The starting design is a 63-residue, three-helix minibinder modelled against a DUF2478 domain-containing protein from Pseudomonadota. Every structure and binding effect described here is computed, not measured.

Target sequence: MVLNPVVSVPVAALVYGKSSRGADALLADFARDQLARGRRLHGLLQHEITPTDGGRPQRRLSDLRSGRLYRLSQDLGSGSQACSLDAGALAVASEVLREALDAHAELVIVNRYGAIEAAGGGFAQEMLALMSNGIPLLTVVSATLLPEWRRFTGQAGLELPVARAPLQAWFEQVAVPRQAARTGGASA

Starting design: MIKDKLTKEEDKKYKKLVKELVKELKKRGFSKDQIAFQIRILLVRQNVSFSQQERFIELVLER

Modelled complex:
């Protein structure tokens, strides 16, 4: 069976160096602003909570539409740096992304393309499904994982600095076909 | 559901589809990274797991 190749994907990643904190904050602020403007956004945001007792920061995901929280990691011992969900929490968070496929999302945010996704776990499968459907996708990637990210996206993705203006410009470009469709229907 | 283990029939079917896709996209001048991405898209639409997608890329495109 002959399939039409996907030659253009509306996908972007905020690229960070030493710390994701700025990218995580920008992503959350951007999502809040677009939701306030009535944009149909779906996805997962990452939060970092520093315990008051001085322990290691705790990472959580939120469903940006419902506000539901998921723990990012199981405590697997003192040396665990796994930013992963347990199997049940991963399944529930993955469903957030799969539901976006049917929701006419104007943008889906996946909190991170990390080492787990580069190895084919985490949300890698859902990210491919979103891209295969042409749904605009925004994520965050470490500069150290750019070779993996580029292979994952066939070099079709846009690599953005952690800055609002280029992010906003990209989103306005990828949203134009949906805006044009709405404007066409409304501007009779 | 995600297909992480394939029957012999599925393996043969997907291998054939991937070979046809690679041949066509090479004729159209796609790079190896672009072709690998198209293989992932083809197979994710068939609910084939990421690990199996990578296996077909290695077998057909990188060899």
């Amino acid at each position: 069976m002959v399939l039409n190749p996907v030659v253009s994907v509306p996908v972007a990643a905020l690229v960070y160096g030493k710390s994701s904190r700025g990218a995580d904050a920008l992503l959350a602020d951007f999502a809040r602003d677009q939701l306030a403007r009535g944009r149909r956004l779906h996805g997962l945001l990452q939060h970092e909570i520093t315990p008051t007792d001085g322990g290691r920061p705790q990472r959580r995901l939120s469903d940006l539409r419902s506000g539901r929280l998921y723990r990012l990691s199981q405590d697997l011992g003192s040396g665990s740096q796994a930013c992963s969900l347990d199997a049940g929490a991963l399944a529930v968070a993955s469903e957030v992304l799969r539901e976006a496929l049917d929701a006419h999302a104007e943008l889906v945010i996946v909190n991170r393309y990390g080492a787990i996704e580069a190895a084919g776990g985490g949300f890698a499968q859902e990210m491919l499904a979103l891209m295969s459907n042409g749904i605009p996708l925004l994520t965050v990637v470490s500069a150290t994982l750019l070779p993996e990210w580029r292979r994952f996206t066939g070099q079709a993705g846009l690599e953005l600095p952690v800055a609002r203006a280029p992010l906003q410009a990209w989103f306005e470009q990828v949203a134009v076909p949906r805006q044009a469709a709405r404007t066409g229907g409304a501007s009779a | 559901m995600i297909k992480d283990k394939l029957t012999k029939e599925e393996d043969k079917k997907y291998k054939k589809l991937v070979k046809e896709l690679v041949k066509e996209l090479k004729k159209r001048g796609f790079s190896k990274d672009q072709i690998a991405f198209q293989i992932r898209i083809l197979l994710v639409r068939q609910n084939v797991s990421f690990s199996q997608q990578e296996r077909f890329i290695e077998l057909v495109l990188e060899r």

The binder's second helix supplies most contacts. Its F37, R40, I41, V44 and R45 lie against the target's helical stretch from L128 to S132 and nearby residues, including V9 and R151 to G154. Binder L25, F30, Q38 and L42 meet the target's N-terminal loop. The backbones of binder V48 and F50 hydrogen-bond to target Q125, which binder I2 also touches.

## Trial 1: R45F

In a word, the prediction for R45F is worse, and by a wide margin. Binder R45 hydrogen-bonds to the backbone of target S132, which phenylalanine's side chain cannot do. The variant has no reliable docked position, suggesting that this polar contact helps locate the second helix.

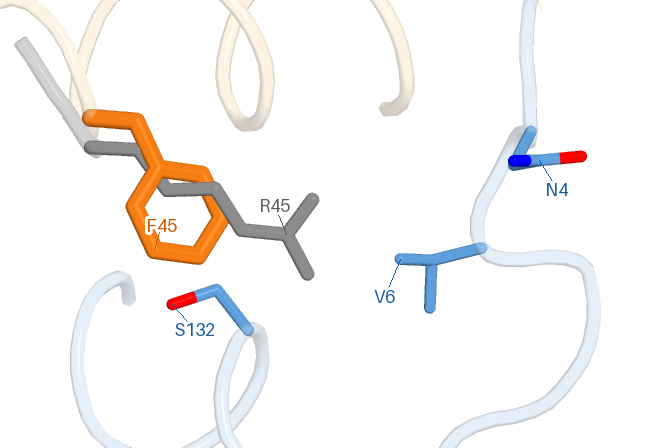
R45F near target N4, V6 and S132, with the old side chain gray, the new one orange and target residues blue. Dashes in these pictures mark polar contacts in a single prediction; only those that persist from model to model count as bonds in the text.

## Trial 2: E24T/R28Q/F30S/R40K

The predicted outcome of E24T/R28Q/F30S/R40K for target engagement is a loss. Lysine preserves binder R40's contacts with target L128 and R151, but serine gives up F30's packing against target P5 and V7. That lost nonpolar contact is a plausible cause, though no mutation is isolated.

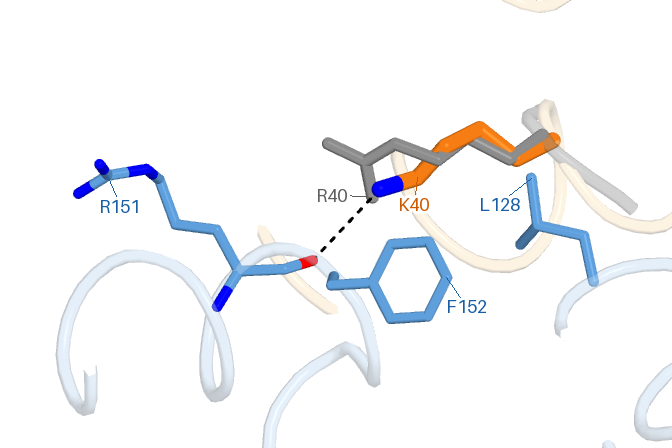
R40K beside target L128, R151 and F152.

## Trial 3: V44S

The V44S variant is predicted to bind much worse. Binder V44 rests against target L128 and A129, which the smaller, polar serine only grazes. The backbone hydrogen bond from binder V48 to target Q125 also disappears.

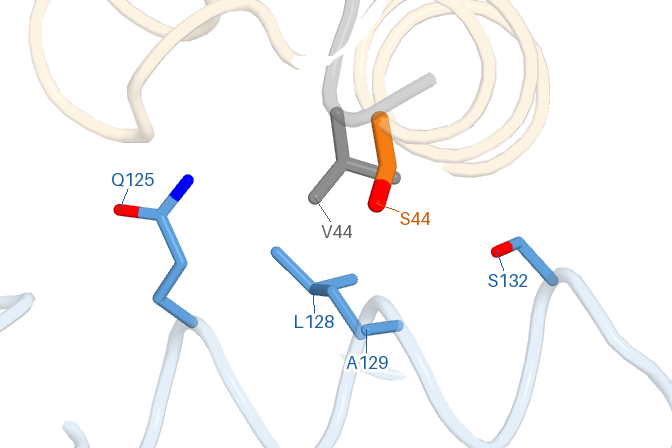
V44S beside target Q125, L128, A129 and S132.

## Trial 4: R28Y

R28Y yields a looser binder in the model. Binder R28, in the first helix, only brushes target P5, and tyrosine finds no lasting contact. So small a change in contacts leaves the loss largely unexplained.

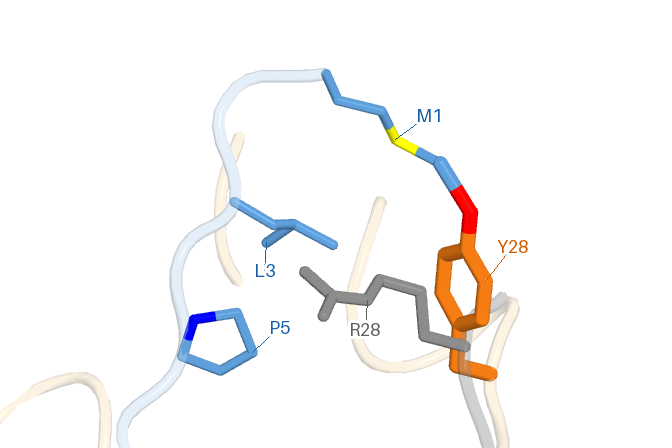
R28Y near target M1, L3 and P5.

## Trial 5: I2N/E24F/F37G/N47H

The I2N/E24F/F37G/N47H variant looks like a far worse binder than the working design, with no dependable predicted placement. Glycine removes the F37 ring from target V9, M131, T153 and G154, and tends to destabilize helices. It is the likeliest culprit, but I2N also alters a contact with target Q125.

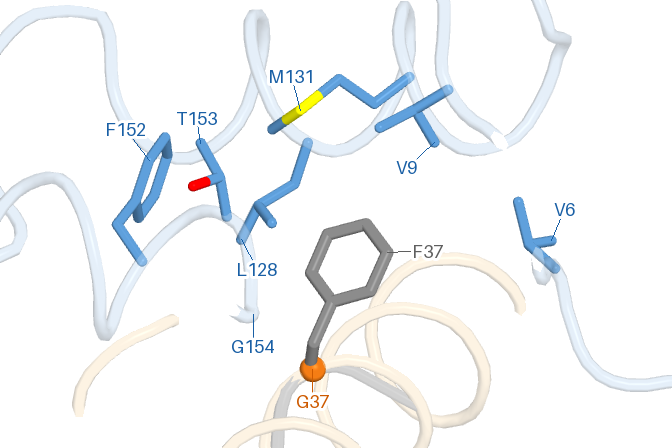
F37G, laid onto the earlier design's pose, near target V9, M131, T153 and G154.

## Trial 6: V44L

V44L is likely to be strongly detrimental to binding. Leucine still packs against target L128 and A129, but target Q125 loses its hydrogen bonds to the backbones of binder V48 and F50, and its contact with binder I2. The longer side chain may push this end of the binder out of position.

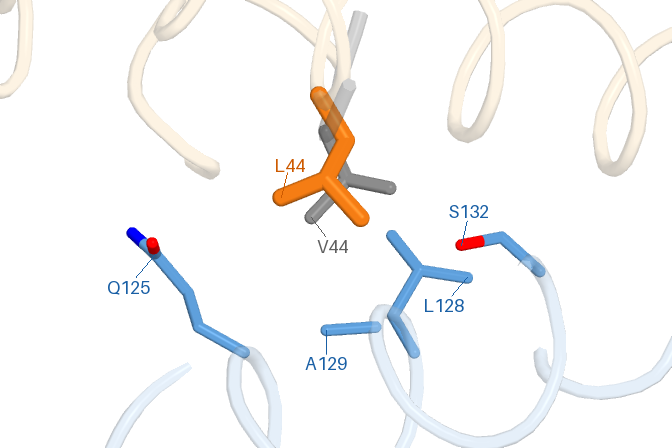
V44L beside target Q125, L128, A129 and S132.

## Trial 7: F37Y

The computed verdict on F37Y is much worse. Tyrosine keeps target V9, T153 and G154 but loses M131. Binder F30 also leaves target P5 and V7, and binder Q38 loses its hydrogen bond to target V6. The added hydroxyl appears to fit poorly in this largely nonpolar site.

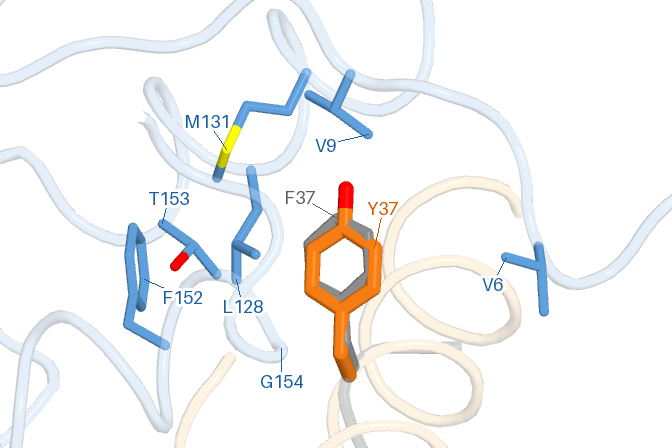
F37Y among target V9, M131, T153 and G154.

## Trial 8: F50Y

For target engagement, F50Y is a predicted improvement, and it enters the working design. In the third helix, tyrosine keeps phenylalanine's packing against target G120, L128 and F152 and its backbone hydrogen bond to target Q125. Binder I41 gains contact with target M131, but no new bond to the hydroxyl explains the benefit.

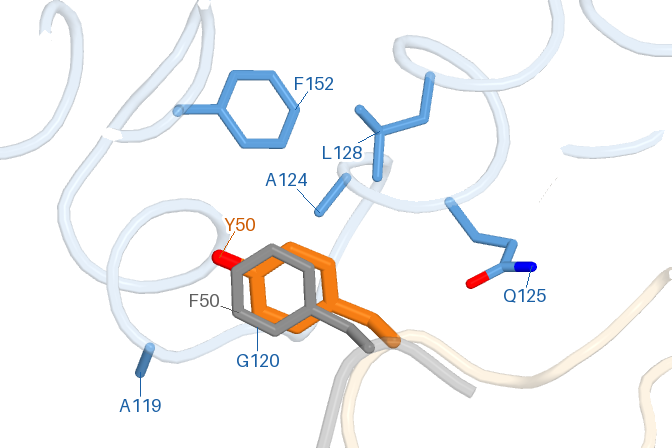
F50Y beside target G120, Q125, L128 and F152.

## Trial 9: L21S/I41V/N47D/Y50R

The L21S/I41V/N47D/Y50R variant is expected to bind worse than the working design. Arginine retains Y50's contacts, while the shorter valine at binder position 41 loses target M131. Binder S21 trades target L3 for M1 and V2. New contacts evidently need not bring a better prediction, and no single mutation can be blamed.

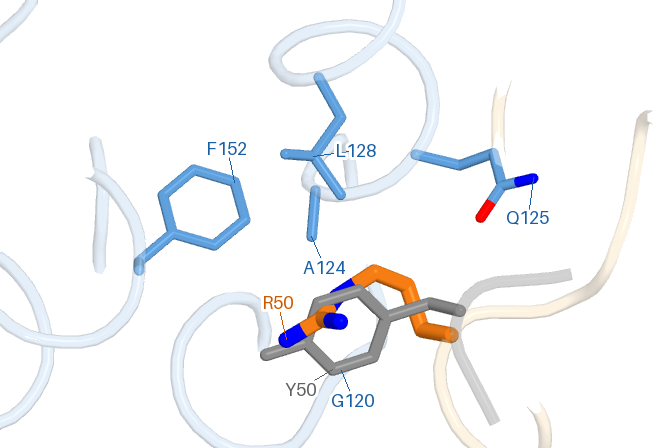
Y50R beside target G120, A124, Q125, L128 and F152.

## Trial 10: Y50Q

Y50Q yields a far looser predicted binder. Glutamine packs only against target Q125, giving up G120, L128, F152 and the backbone hydrogen bond, and the binder shifts on the target. Position 50 seems to need a large side chain to cover this patch, as phenylalanine, tyrosine and arginine all do.

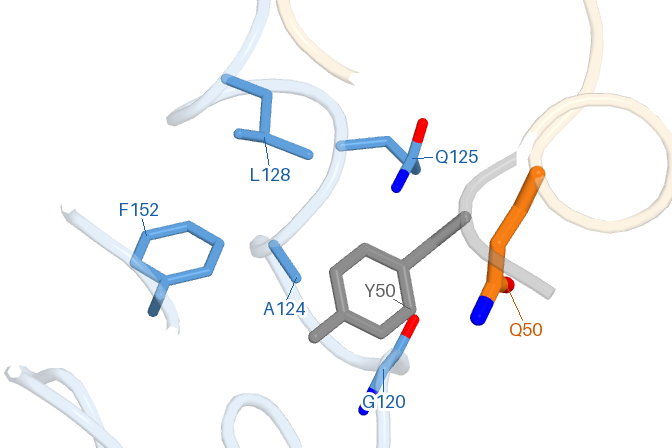
Y50Q near target G120, Q125, L128 and F152.

## Trial 11: I2L/L17F/D33N/R40Q

In the model, I2L/L17F/D33N/R40Q looks far worse than the working design and has no trustworthy docked arrangement. It replaces binder D33, which hydrogen-bonds to target Q155, and binder R40, which contacts target L128 and the R151 backbone. Removing the positive charge near R151 does not rescue the combination, whose individual effects remain unresolved.

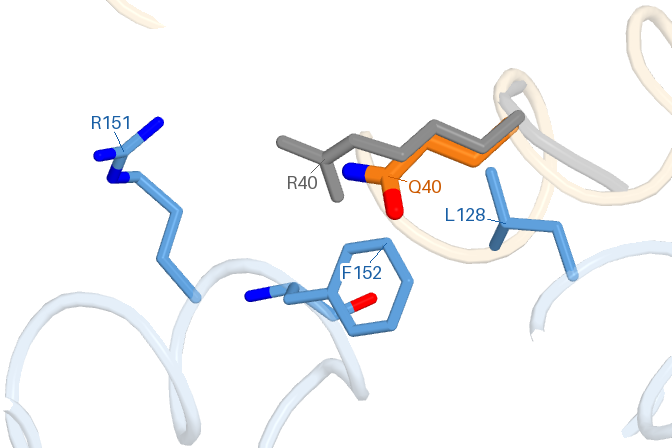
R40Q, laid onto the earlier design's pose, near target L128, R151 and F152.

## Trial 12: V22I

V22I is likely to be very harmful to binding. Neither side chain at this first-helix position steadily touches the target, yet binder R40 loses its hydrogen bond to target R151 and binder I41 loses target M131. The extra methyl group may disturb the binder's own packing, although the contacts do not establish this.

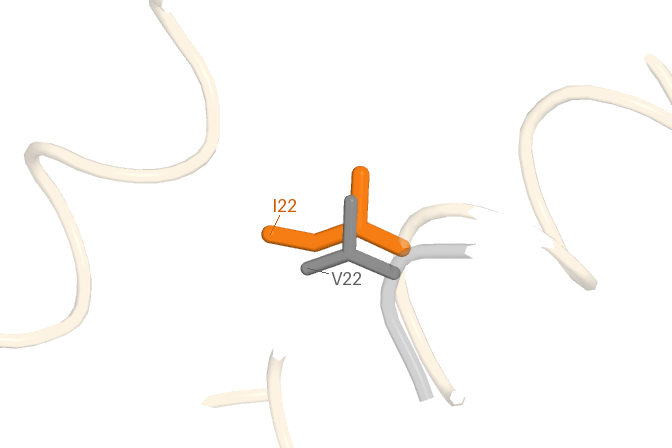
V22I, with no target residue close enough to be drawn.

## Trial 13: V44A

In short, V44A is predicted to be much worse. Alanine only skims target L128 and S132, replacing valine's packing against L128 and A129. Taken with serine and leucine, this suggests that binder position 44 needs a nonpolar side chain of closely matched size and shape.

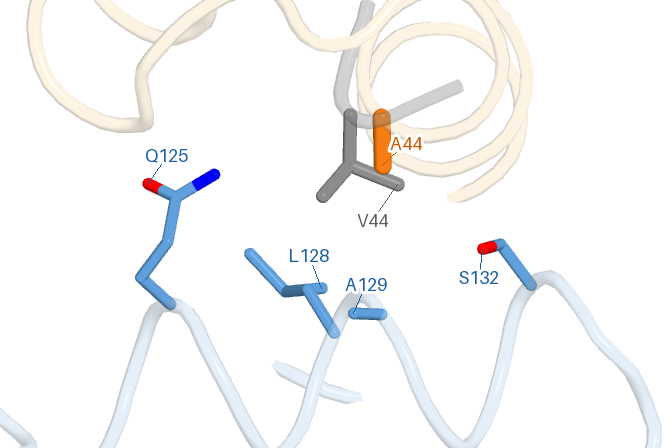
V44A beside target Q125, L128, A129 and S132.

## Trial 14: I41L/S51K/V60Y/E62L

The computed outcome of I41L/S51K/V60Y/E62L is improved engagement, and all four mutations join the working design. Binder L41 keeps target M131 and S132 and also reaches V6. Binder F37 gains target F152 and binder R45 hydrogen-bonds to target N133, while binder D33 and R40 lose their hydrogen bonds to the target. Only position 41 of the four makes steady target contact, so a better nonpolar fit there is plausible but unproven.

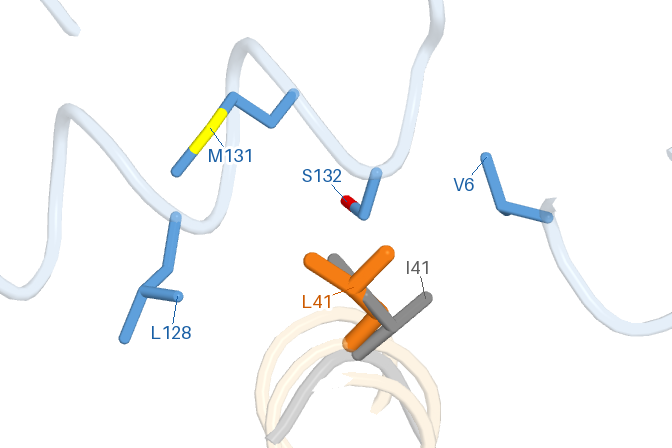
I41L among target V6, L128, M131 and S132.

## Trial 15: Q34T

The Q34T variant is predicted to bind about as well as the working design and is not kept. Both side chains sit at the fringe of the interface, just touching target G154. Binder D33 regains its hydrogen bond to target Q155 without evident benefit.

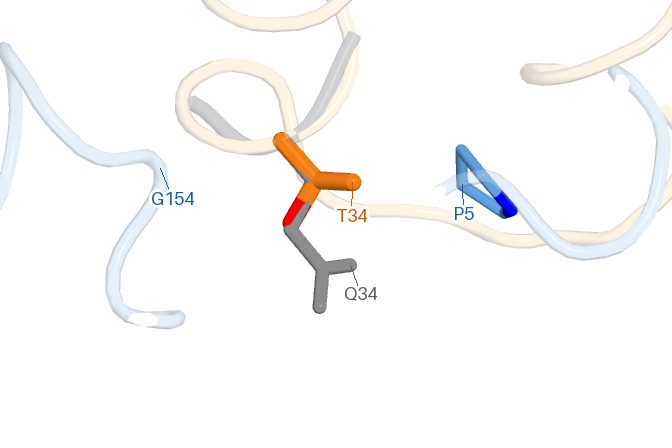
Q34T near target P5 and G154.

## Trial 16: S49L

S49L gives a looser binder in the model. In this binder loop, serine and leucine alike only graze target Q125. Binder F37 loses target F152 and binder Y50 loses target A124, although binder R40 gains hydrogen bonds to the target backbone. Serine may better support the start of the third helix, a role it commonly plays.

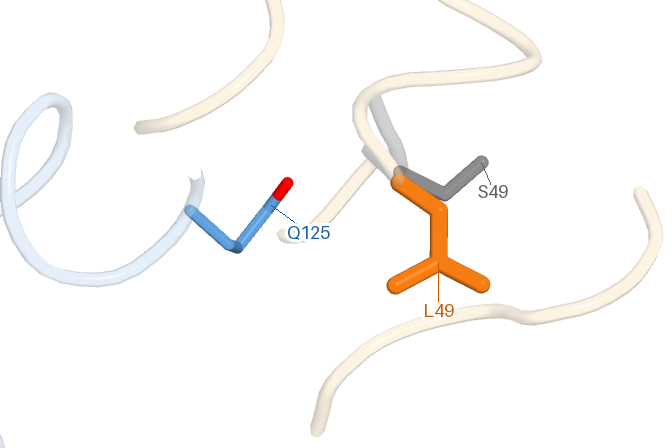
S49L beside target Q125.

## Trial 17: E20L

The E20L variant looks like neither a better nor a worse predicted binder, and it is not kept. Leucine packs against target M1, whereas glutamate only brushes target L3. Contact with a probably flexible chain end may add little.

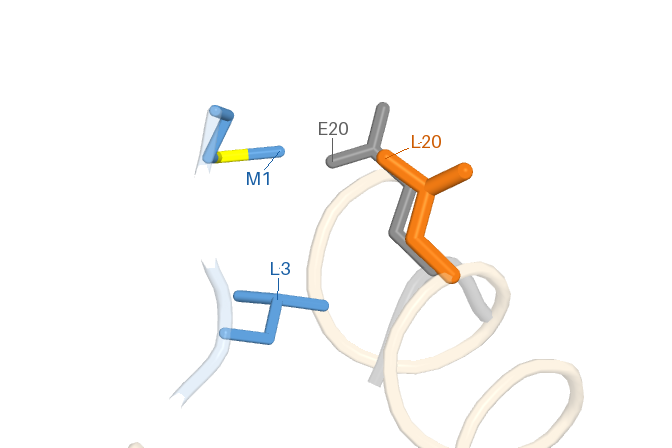
E20L near target M1 and L3.

## The final design and the target's preferences

The best design carries I41L/F50Y/S51K/V60Y/E62L. It is predicted to bind far better than the starting design, with a confidently modelled interface.

Final design: MIKDKLTKEEDKKYKKLVKELVKELKKRGFSKDQIAFQIRLLLVRQNVSYKQQERFIELYLLR

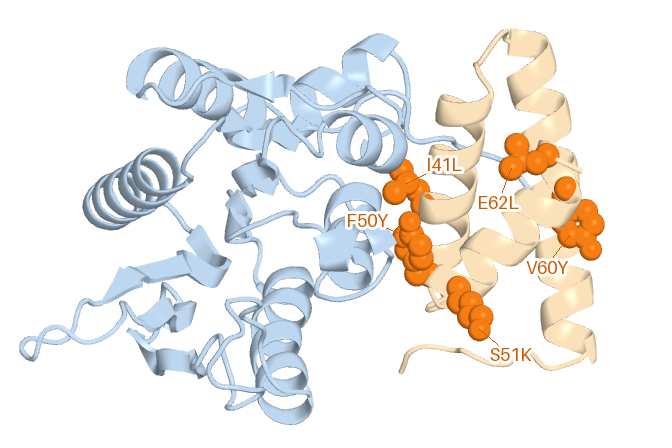
The final complex, with the target pale blue, the binder pale orange and side chains that differ from the start as orange spheres.

The predictions favor closely fitted nonpolar side chains along the binder's second helix. Position 37 prefers phenylalanine to tyrosine against target V9, M131 and F152 to G154. Position 44 prefers valine to serine, alanine or leucine against target L128 and A129. Leucine at 41 bridges target V6, M131 and S132, though its benefit is seen only in combination. In the third helix, position 50 favors a large aromatic side chain, preferably tyrosine, over target G120, A124 and L128.

The favored polar contacts are binder R45 to target S132 and N133, binder Q38 to the target V6 backbone, and the backbones of binder V48 and Y50 to target Q125. The hydrogen bonds from binder D33 and R40 appear dispensable. The predictions argue against replacing R45 with phenylalanine, resizing V44, or adding bulk at binder V22 and S49, and against tyrosine at binder position 28. They show no reward for the peripheral changes at binder positions 20 and 34.